Student: What is the target, and where does the binder sit?

Tutor: It is a DUF3168 domain-containing protein from Sphingomonas carotinifaciens. The site is mostly strands and loops, with aromatic side chains and several arginines. The structures and binding outcomes here all come from computation, not measurement.

Student: The target sequence is MSAREAVGRGVLAALQGMAGCPVFDAAPARARVPFGVVSEPVLLPWPASGVEGWEARVTLVLSDEGERPVRLRTLAAAAEGVALPSVIEGWRVAGWRLVRSRMVRGSAGRWTATLEWVARVFRAEG

The starting minibinder is SIAAFIKKGLKKAAKKLEGEDDDVFDPHDNSPLFDIFFEVIGELDSGDDEESKKAKLALANAFFDLMVASKSLEDFIKALQ

Backbone model:
């Protein structure tokens, strides 16, 4: 399995394990808030020293509504603490770091939280 | 030998980790530990042929396995030596 598929499946499964909020891998046409959408991973080669590895950036966007984002803050905090298993589909997880968490008020009482992680994985067998 | 290469690499990693704060050992984020590991890899000057690639992978797997088995930075440094 490719690093893209492994990271994508592993992150989606970890985020879907989060209580109180469905998480999708594509923007739903008719989802009720709250919900999350996780991006396709963006990959760069890592490391360059003969071990097959990738650095993958993953973005989660959580959507909610209300005068104050109390529920969204709770969901964002839960997502910020999400862990990956040490191995995903033959790839060893060498890193998983939250690199950005921001919350933005939109129009009409809407709120979004955008969380970004960098994962580092290397193939367990050469 | 691959065993000698692994032993040398793990000891070198342990030495670098002795200078770090305990918070670099985070069960939710292995990135700081692996940044140090790949610095060690670069210093070992092992080449790029297939045997060297196998040795580097074996070292990476050993480092990973010891990291997963450890409860703290102190435990991990001890295990690397």
């Amino acid at each position: 399995m490719s690093a893209r598929e492994a990271v994508g499946r592993g992150v989606l499964a970890a985020l879907q394990g989060m209580a109180g909020c469905p998480v999708f891998d594509a923007a739903p046409a008719r989802a009720r808030v709250p919900f999350g959408v996780v991006s396709e991973p963006v990959l760069l080669p890592w490391p360059a020293s003969g071990v097959e590895g990738w650095e993958a950036r993953v973005t989660l966007v959580l959507s909610d509504e209300g005068e104050r984002p109390v529920r969204l803050r709770t969901l964002a905090a839960a997502a910020e603490g999400v862990a990956l298993p040490s191995v995903i589909e033959g790839w060893r997880v060498a890193g998983w770091r939250l690199v950005r968490s921001r919350m933005v008020r939109g129009s009409a009482g809407r709120w979004t939280a955008t969380l970004e992680w960098v994962a580092r994985v290397f193939r367990a067998e050469g | 030998s691959i065993a000698a290469f692994i032993k040398k690499g793990l000891k070198k990693a342990a030495k670098k980790l002795e200078g770090e704060d305990d918070d670099v050992f985070d069960p939710h984020d292995n990135s700081p530990l692996f940044d140090i590991f790949f610095e060690v890899i670069g210093e070992l000057d092992s080449g790029d042929d297939e045997e060297s690639k196998k040795a580097k992978l074996a070292l990476a797997n050993a480092f990973f396995d010891l990291m997963v088995a450890s409860k703290s930075l102190e435990d991990f440094i001890k295990a690397l030596q």

The first round edits the binder with D29M, I41T and F64L. What happens?

Tutor: They are predicted to weaken binding greatly. Loop residue D29 forms a salt bridge with target R97, I41 in helix 2 touches target S49, and F64 in helix 3 lies against target S86, R92 and F122. The variant has no reliable pose, so the lost charge and ring are only suspects.

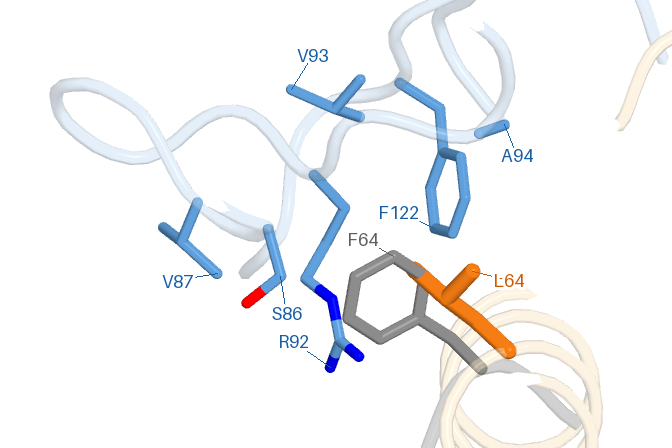
F64L beside target S86, R92 and F122, with the old side chain gray, the new one orange and target residues blue. Dashes in these pictures mark polar contacts in a single prediction; the description keeps to bonds found in a majority of the models.

Student: Back on the starting design, what about D29M, L57M, N61Y and D65R?

Tutor: These are expected to hurt badly, leaving the binder's placement uncertain. Originally, L57 touches target F122 and E125, while N61 and D65 engage target R92. D65R plausibly turns attraction into repulsion.

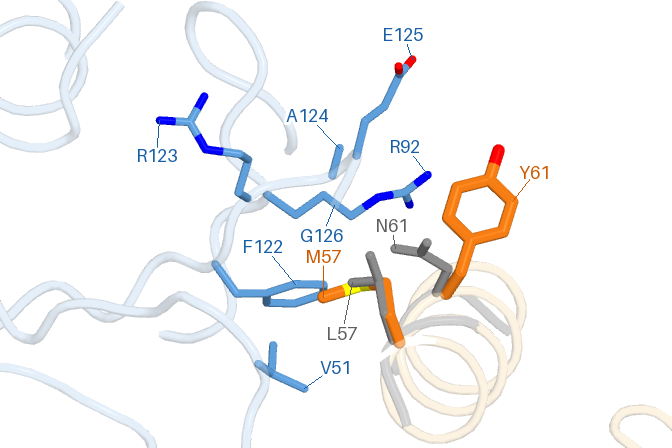
L57M and N61Y overlaid on the earlier pose, near target R92, F122 and E125.

Student: And H28Q, G42K and F64H?

Tutor: Together they are predicted to improve binding, making this the best design so far. H64 keeps the old ring's packing and adds hydrogen bonds to target R92 and the V93 backbone. Binder V68 gains contact with target S86, though binder N30 and K56 lose hydrogen bonds to the target backbone. Position 28 only grazes the target and 42 has no lasting contact, so histidine's polar ring is the likeliest contributor, though it is not tested alone.

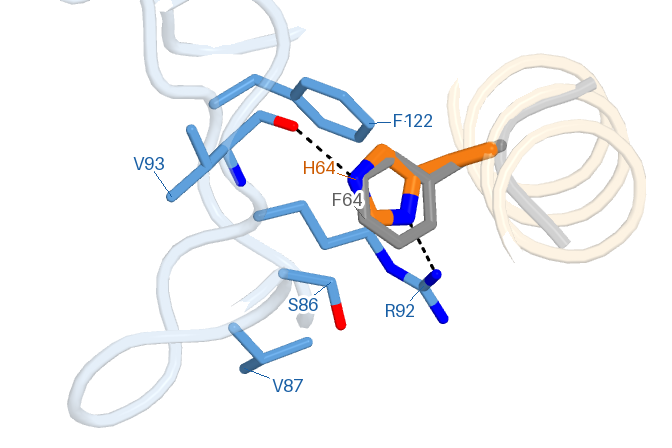
F64H beside target S86, R92, V93 and F122.

Student: Carrying those forward, how do S31I, K53Y and L57V fare?

Tutor: They are predicted to destabilize the complex severely. Beforehand, S31 makes a backbone hydrogen bond with target A94, K53 touches target G50, and L57 touches target E125. Branched isoleucine might crowd that backbone pairing, but no dependable pose shows it.

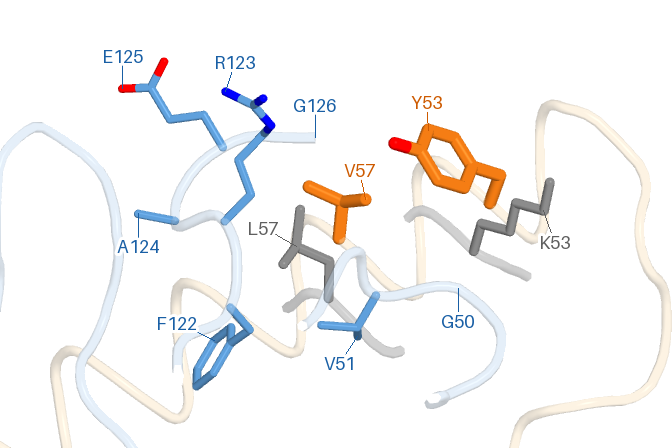
L57V and K53Y on the earlier pose, near target G50 and E125.

Student: What of F34Y, D48S and H64Q?

Tutor: This round is expected to hurt greatly, and no clear pose emerges. F34 normally rests against target W46, A94 and F122, where an added hydroxyl may fit poorly. The edits also remove H64's ring and shorten D48, which hydrogen-bonds to target S49.

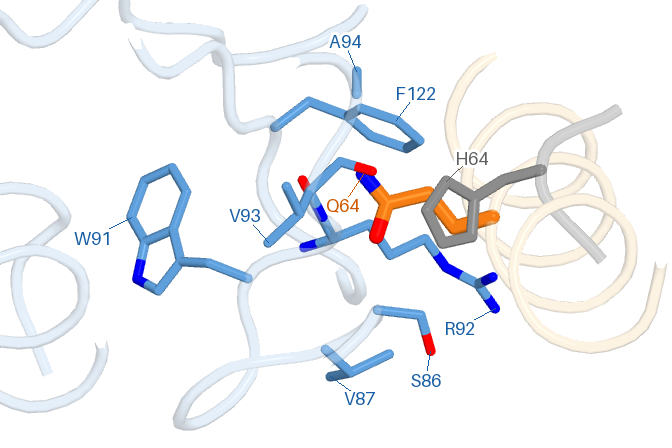
H64Q on the earlier pose, near target R92, V93 and F122.

Student: Suppose the edits are N30H, F38S and D48S?

Tutor: They are predicted to impair binding sharply. F38 packs against target W46 and A48, whereas little S38 merely brushes target P47. Binder position 30 loosens against target A94, and 48 loses its hydrogen bond. Lost nonpolar packing probably contributes.

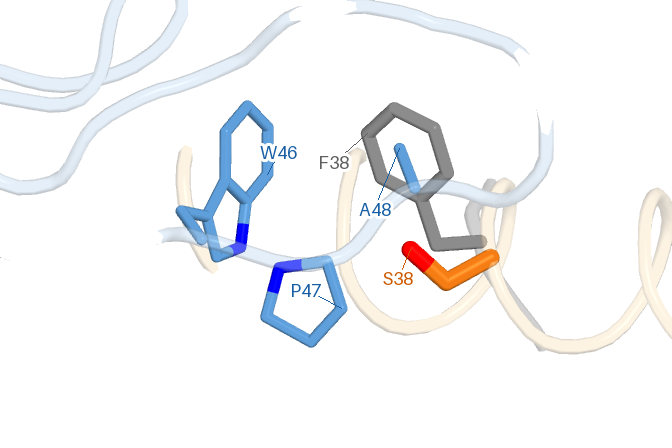
F38S beside target W46, P47 and A48.

Student: How about D29E, F38L and N61D?

Tutor: The set is predicted to weaken binding greatly, with no trustworthy pose. E29 keeps the charge that pairs with target R97 but is longer, and L38 lacks the ring that meets target W46. D61 lacks the amide that can donate a hydrogen bond to target A124's backbone.

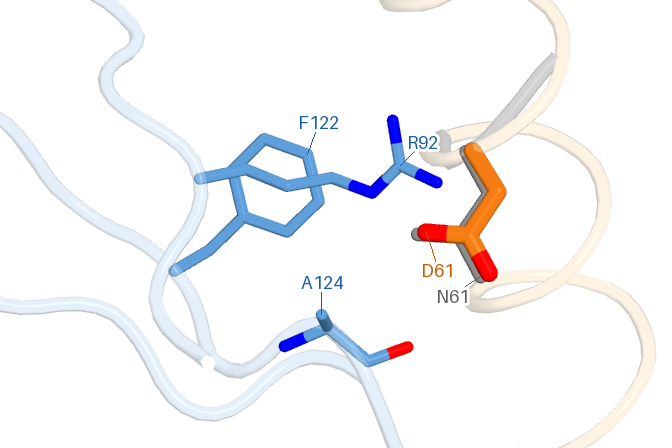
N61D on the earlier pose, near target R92, F122 and A124.

Student: And F34M, K56L and A60L?

Tutor: These are expected to hurt. L60 adds target V51 to alanine's contact with target F122, but M34 loses target A94, and L56 gives up the hydrogen bond to target S49. The extra packing apparently fails to compensate.

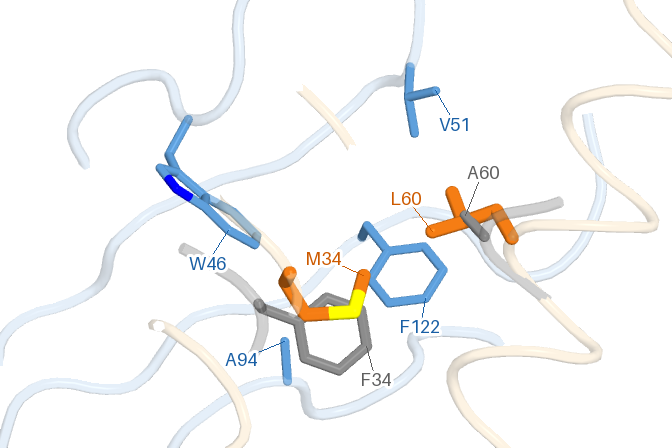
F34M and A60L beside target W46, V51, A94 and F122.

Student: What do Q28Y, K53H, L57N and D65I do?

Tutor: They are predicted to destabilize the complex greatly, and its geometry is unresolved. I65 cannot keep the salt bridge with target R92, and N57 puts a polar group where leucine packs. Either could matter.

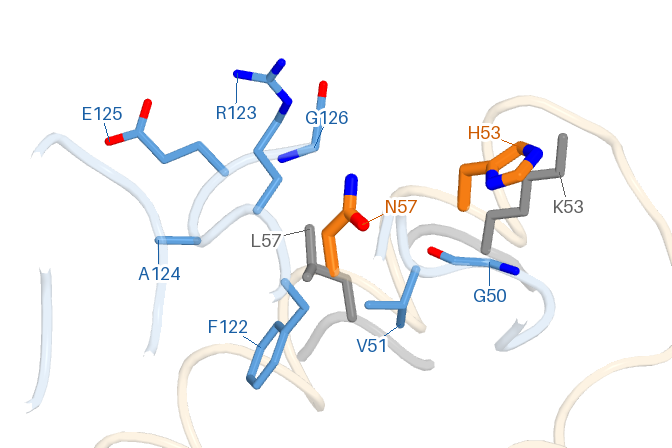
L57N and K53H on the earlier pose, near target G50, V51 and E125.

Student: What about S31I, K53D and A60N?

Tutor: This combination is expected to hurt badly. Small A60 sits against target F122, a surface that may not suit asparagine, and S31I again alters a residue paired with target A94. Without a credible pose, both explanations are guesses.

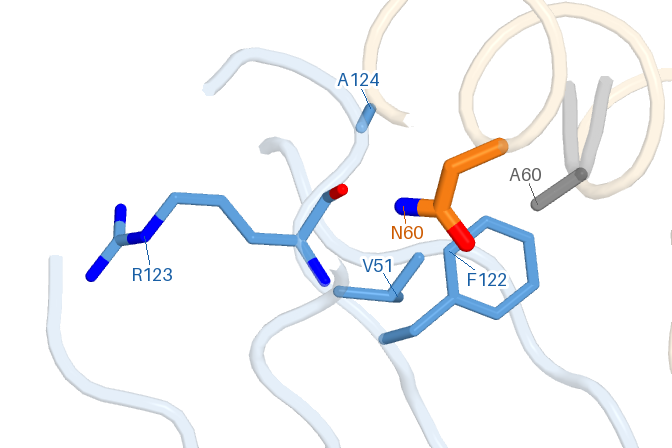
A60N on the earlier pose, near target V51 and F122.

Student: How do F37L, E39G, S46P and S72N fare?

Tutor: They are predicted to stabilize the complex, giving the best design so far. Binder positions 37 and 39 lie in helix 2, and 46 and 72 in loops; none steadily touches the target before or after. H64 gains a hydrogen bond to target S86's backbone, but the edited residues' own contacts don't explain the improvement.

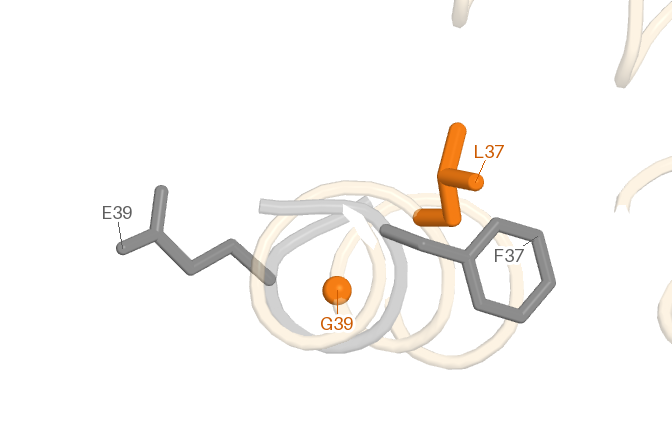
F37L and E39G, with no target residue close enough to draw.

Student: With those four kept, what about Q28V, N61Y and H64E?

Tutor: They are predicted to impair binding severely, leaving no reliable placement. Q28 only skims target W96, but N61 and H64 both hydrogen-bond to target R92 and nearby backbone. Bulky tyrosine and charged glutamate may not reproduce that network.

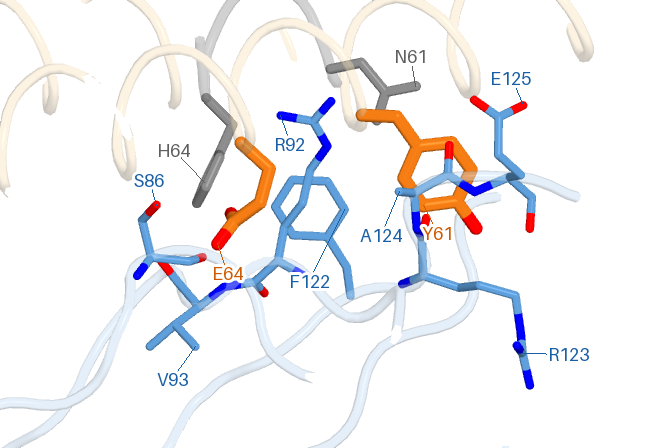
H64E and N61Y on the earlier pose, near target S86, R92 and A124.

Student: And F34P, F38M and K42Q?

Tutor: These are expected to hurt greatly, and the pose becomes uncertain. K42 has no steady partner, but both phenylalanines now meet target W46 and F122. Both rings disappear, and proline may also distort helix 2.

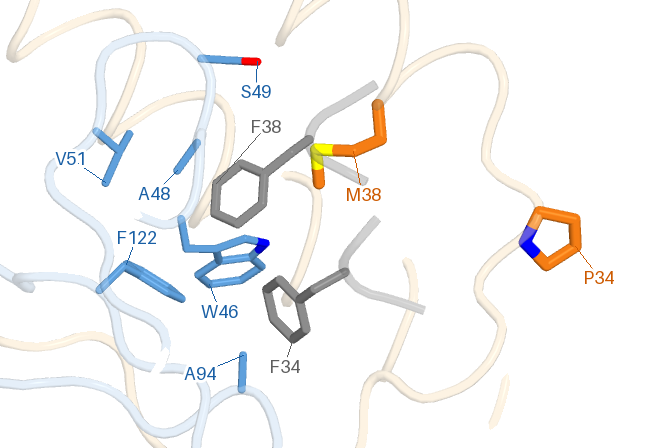
F38M and F34P on the earlier pose, near target W46 and F122.

Student: What follows from N30G, F34W and N61S?

Tutor: They are predicted to weaken binding sharply, and the binder sits differently. W34 meets target G95, R97 and R120 instead of phenylalanine's partners, perhaps because it is too large for the original spot. G30 loses the backbone bond to target A94, while S61 still bonds to target R92 but not A124.

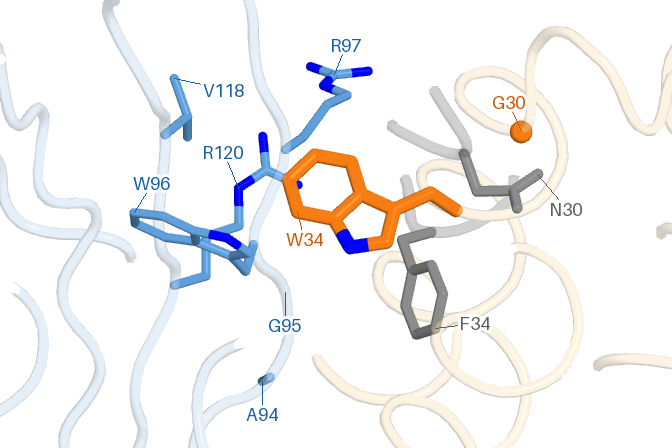
F34W and N30G near target G95, R97 and R120, with the old binder laid onto the new pose.

Student: How about D29I, F34R, I41N and H64F?

Tutor: This round is predicted to destabilize the complex greatly, with no convincing pose. I41 barely reaches target S49, so likelier causes are losing D29's salt bridge, placing a charge in F34's nonpolar seat, and giving up H64's side-chain hydrogen bonds.

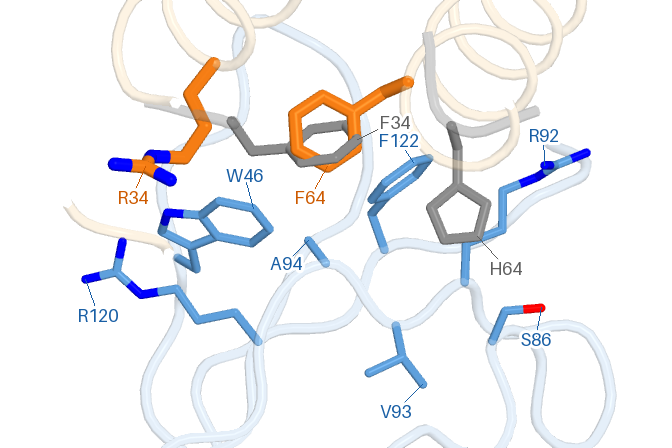
H64F and F34R on the earlier pose, near target W46, R92 and F122.

Student: And D35M, N61Q and H64Q?

Tutor: They are expected to hurt badly. M35 cannot keep aspartate's salt bridge with target R120. Glutamine can hydrogen-bond, but its reach and shape may not suit binder positions 61 and 64. The pose is too uncertain to tell.

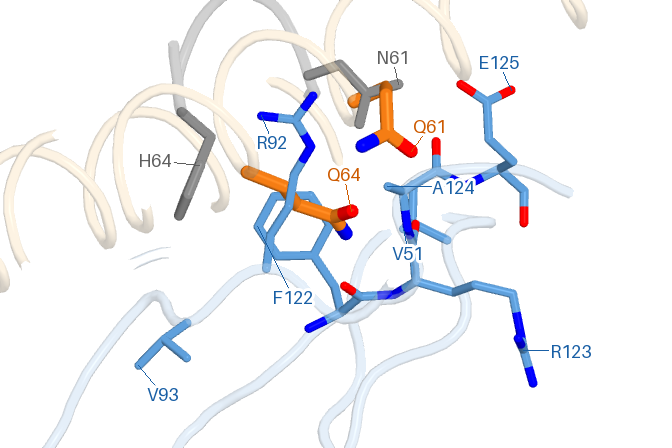
H64Q and N61Q on the earlier pose, near target R92, V93 and A124.

Student: What do G47D, A62K and M67V do?

Tutor: They are predicted to strengthen binding and join the best design so far. Loop position 47 and helix 3 position 62 make no steady contact either way, and V67 loses methionine's faint touch on target V93. Binder K53 regains packing against target G50, but the contacts offer no clear explanation.

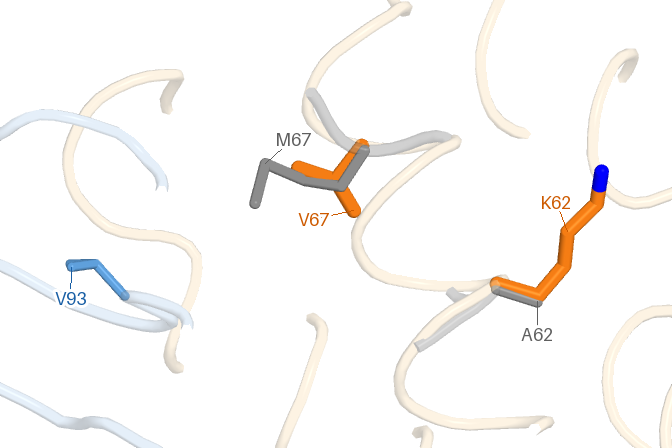
M67V and A62K, with target V93.

Student: From there, what about K56R, L57V and N61D?

Tutor: The trio is predicted to impair binding. D61 gains a salt bridge with target R92, but loses the bond to target A124 and sits near like-charged target E125. V57 loses target V51, and R56 bonds to target S49's backbone but loses G50. Repulsion and thinner packing may outweigh the new bridge.

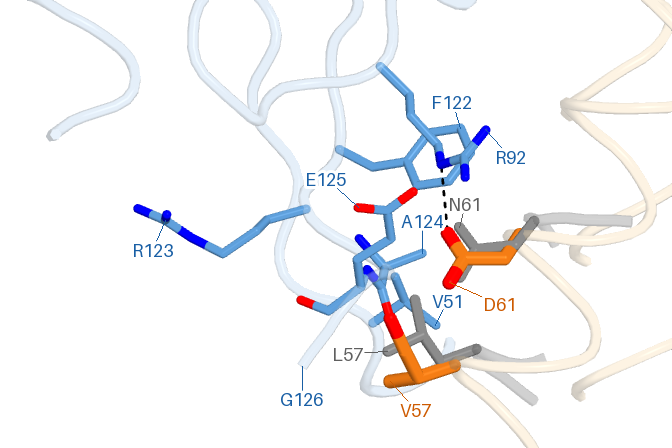
N61D and L57V beside target V51, R92 and E125.

Student: And F34A, F38L, D65A and V68L?

Tutor: These are expected to hurt greatly, with no dependable pose. They remove both rings against target W46 and the salt bridge to target R92, while enlarging the residue against target S86. The combined losses probably leave too little support.

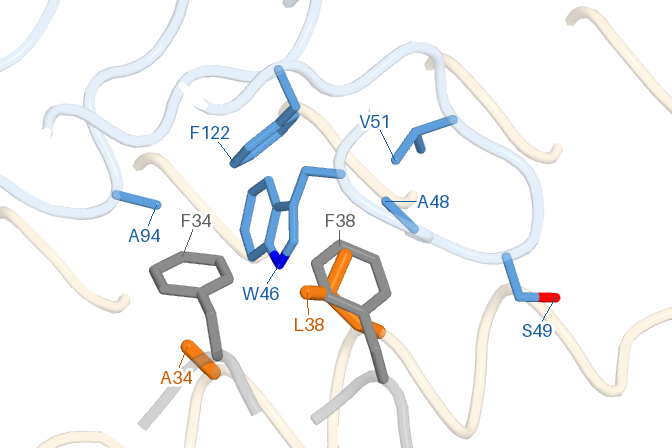
F38L and F34A on the earlier pose, near target W46, A94 and F122.

Student: Which design comes out best?

Tutor: The one carrying H28Q, F37L, E39G, G42K, S46P, G47D, A62K, F64H, M67V and S72N. Together, these edits are predicted to improve binding greatly over the start.

Its sequence is SIAAFIKKGLKKAAKKLEGEDDDVFDPQDNSPLFDILFGVIKELDPDDDEESKKAKLALANKFHDLVVASKNLEDFIKALQ

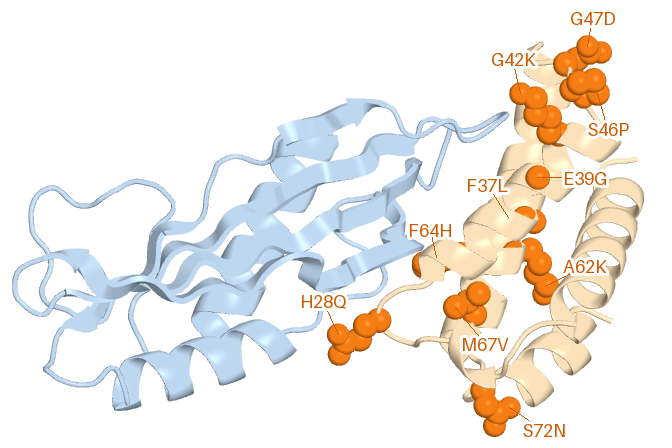
The final complex, with the target pale blue, the binder pale orange and side chains that differ from the start as orange spheres.

Student: So what does this target want from a binder?

Tutor: The predictions favor a nonpolar center bordered by polar contacts. Binder F34 and F38 cover target W46, with F34 and small A60 against target F122 and L57 against target V51. Acidic binder residues D29, D35 and D65 pair with target R97, R120 and R92, respectively.

They also favor a neutral amide at binder position 61 and histidine at 64, both bonding to target R92 and nearby backbone. Binder residues 28 to 31 hydrogen-bond along the target strand at A94 and W96, while binder K53 and K56 meet the target loop around G50.

The predictions disfavor sets that replace the central phenylalanines, strip those acids, disturb N61 or H64, or bring negative charge near target E125. Since every round combines edits, each single-position preference remains an inference.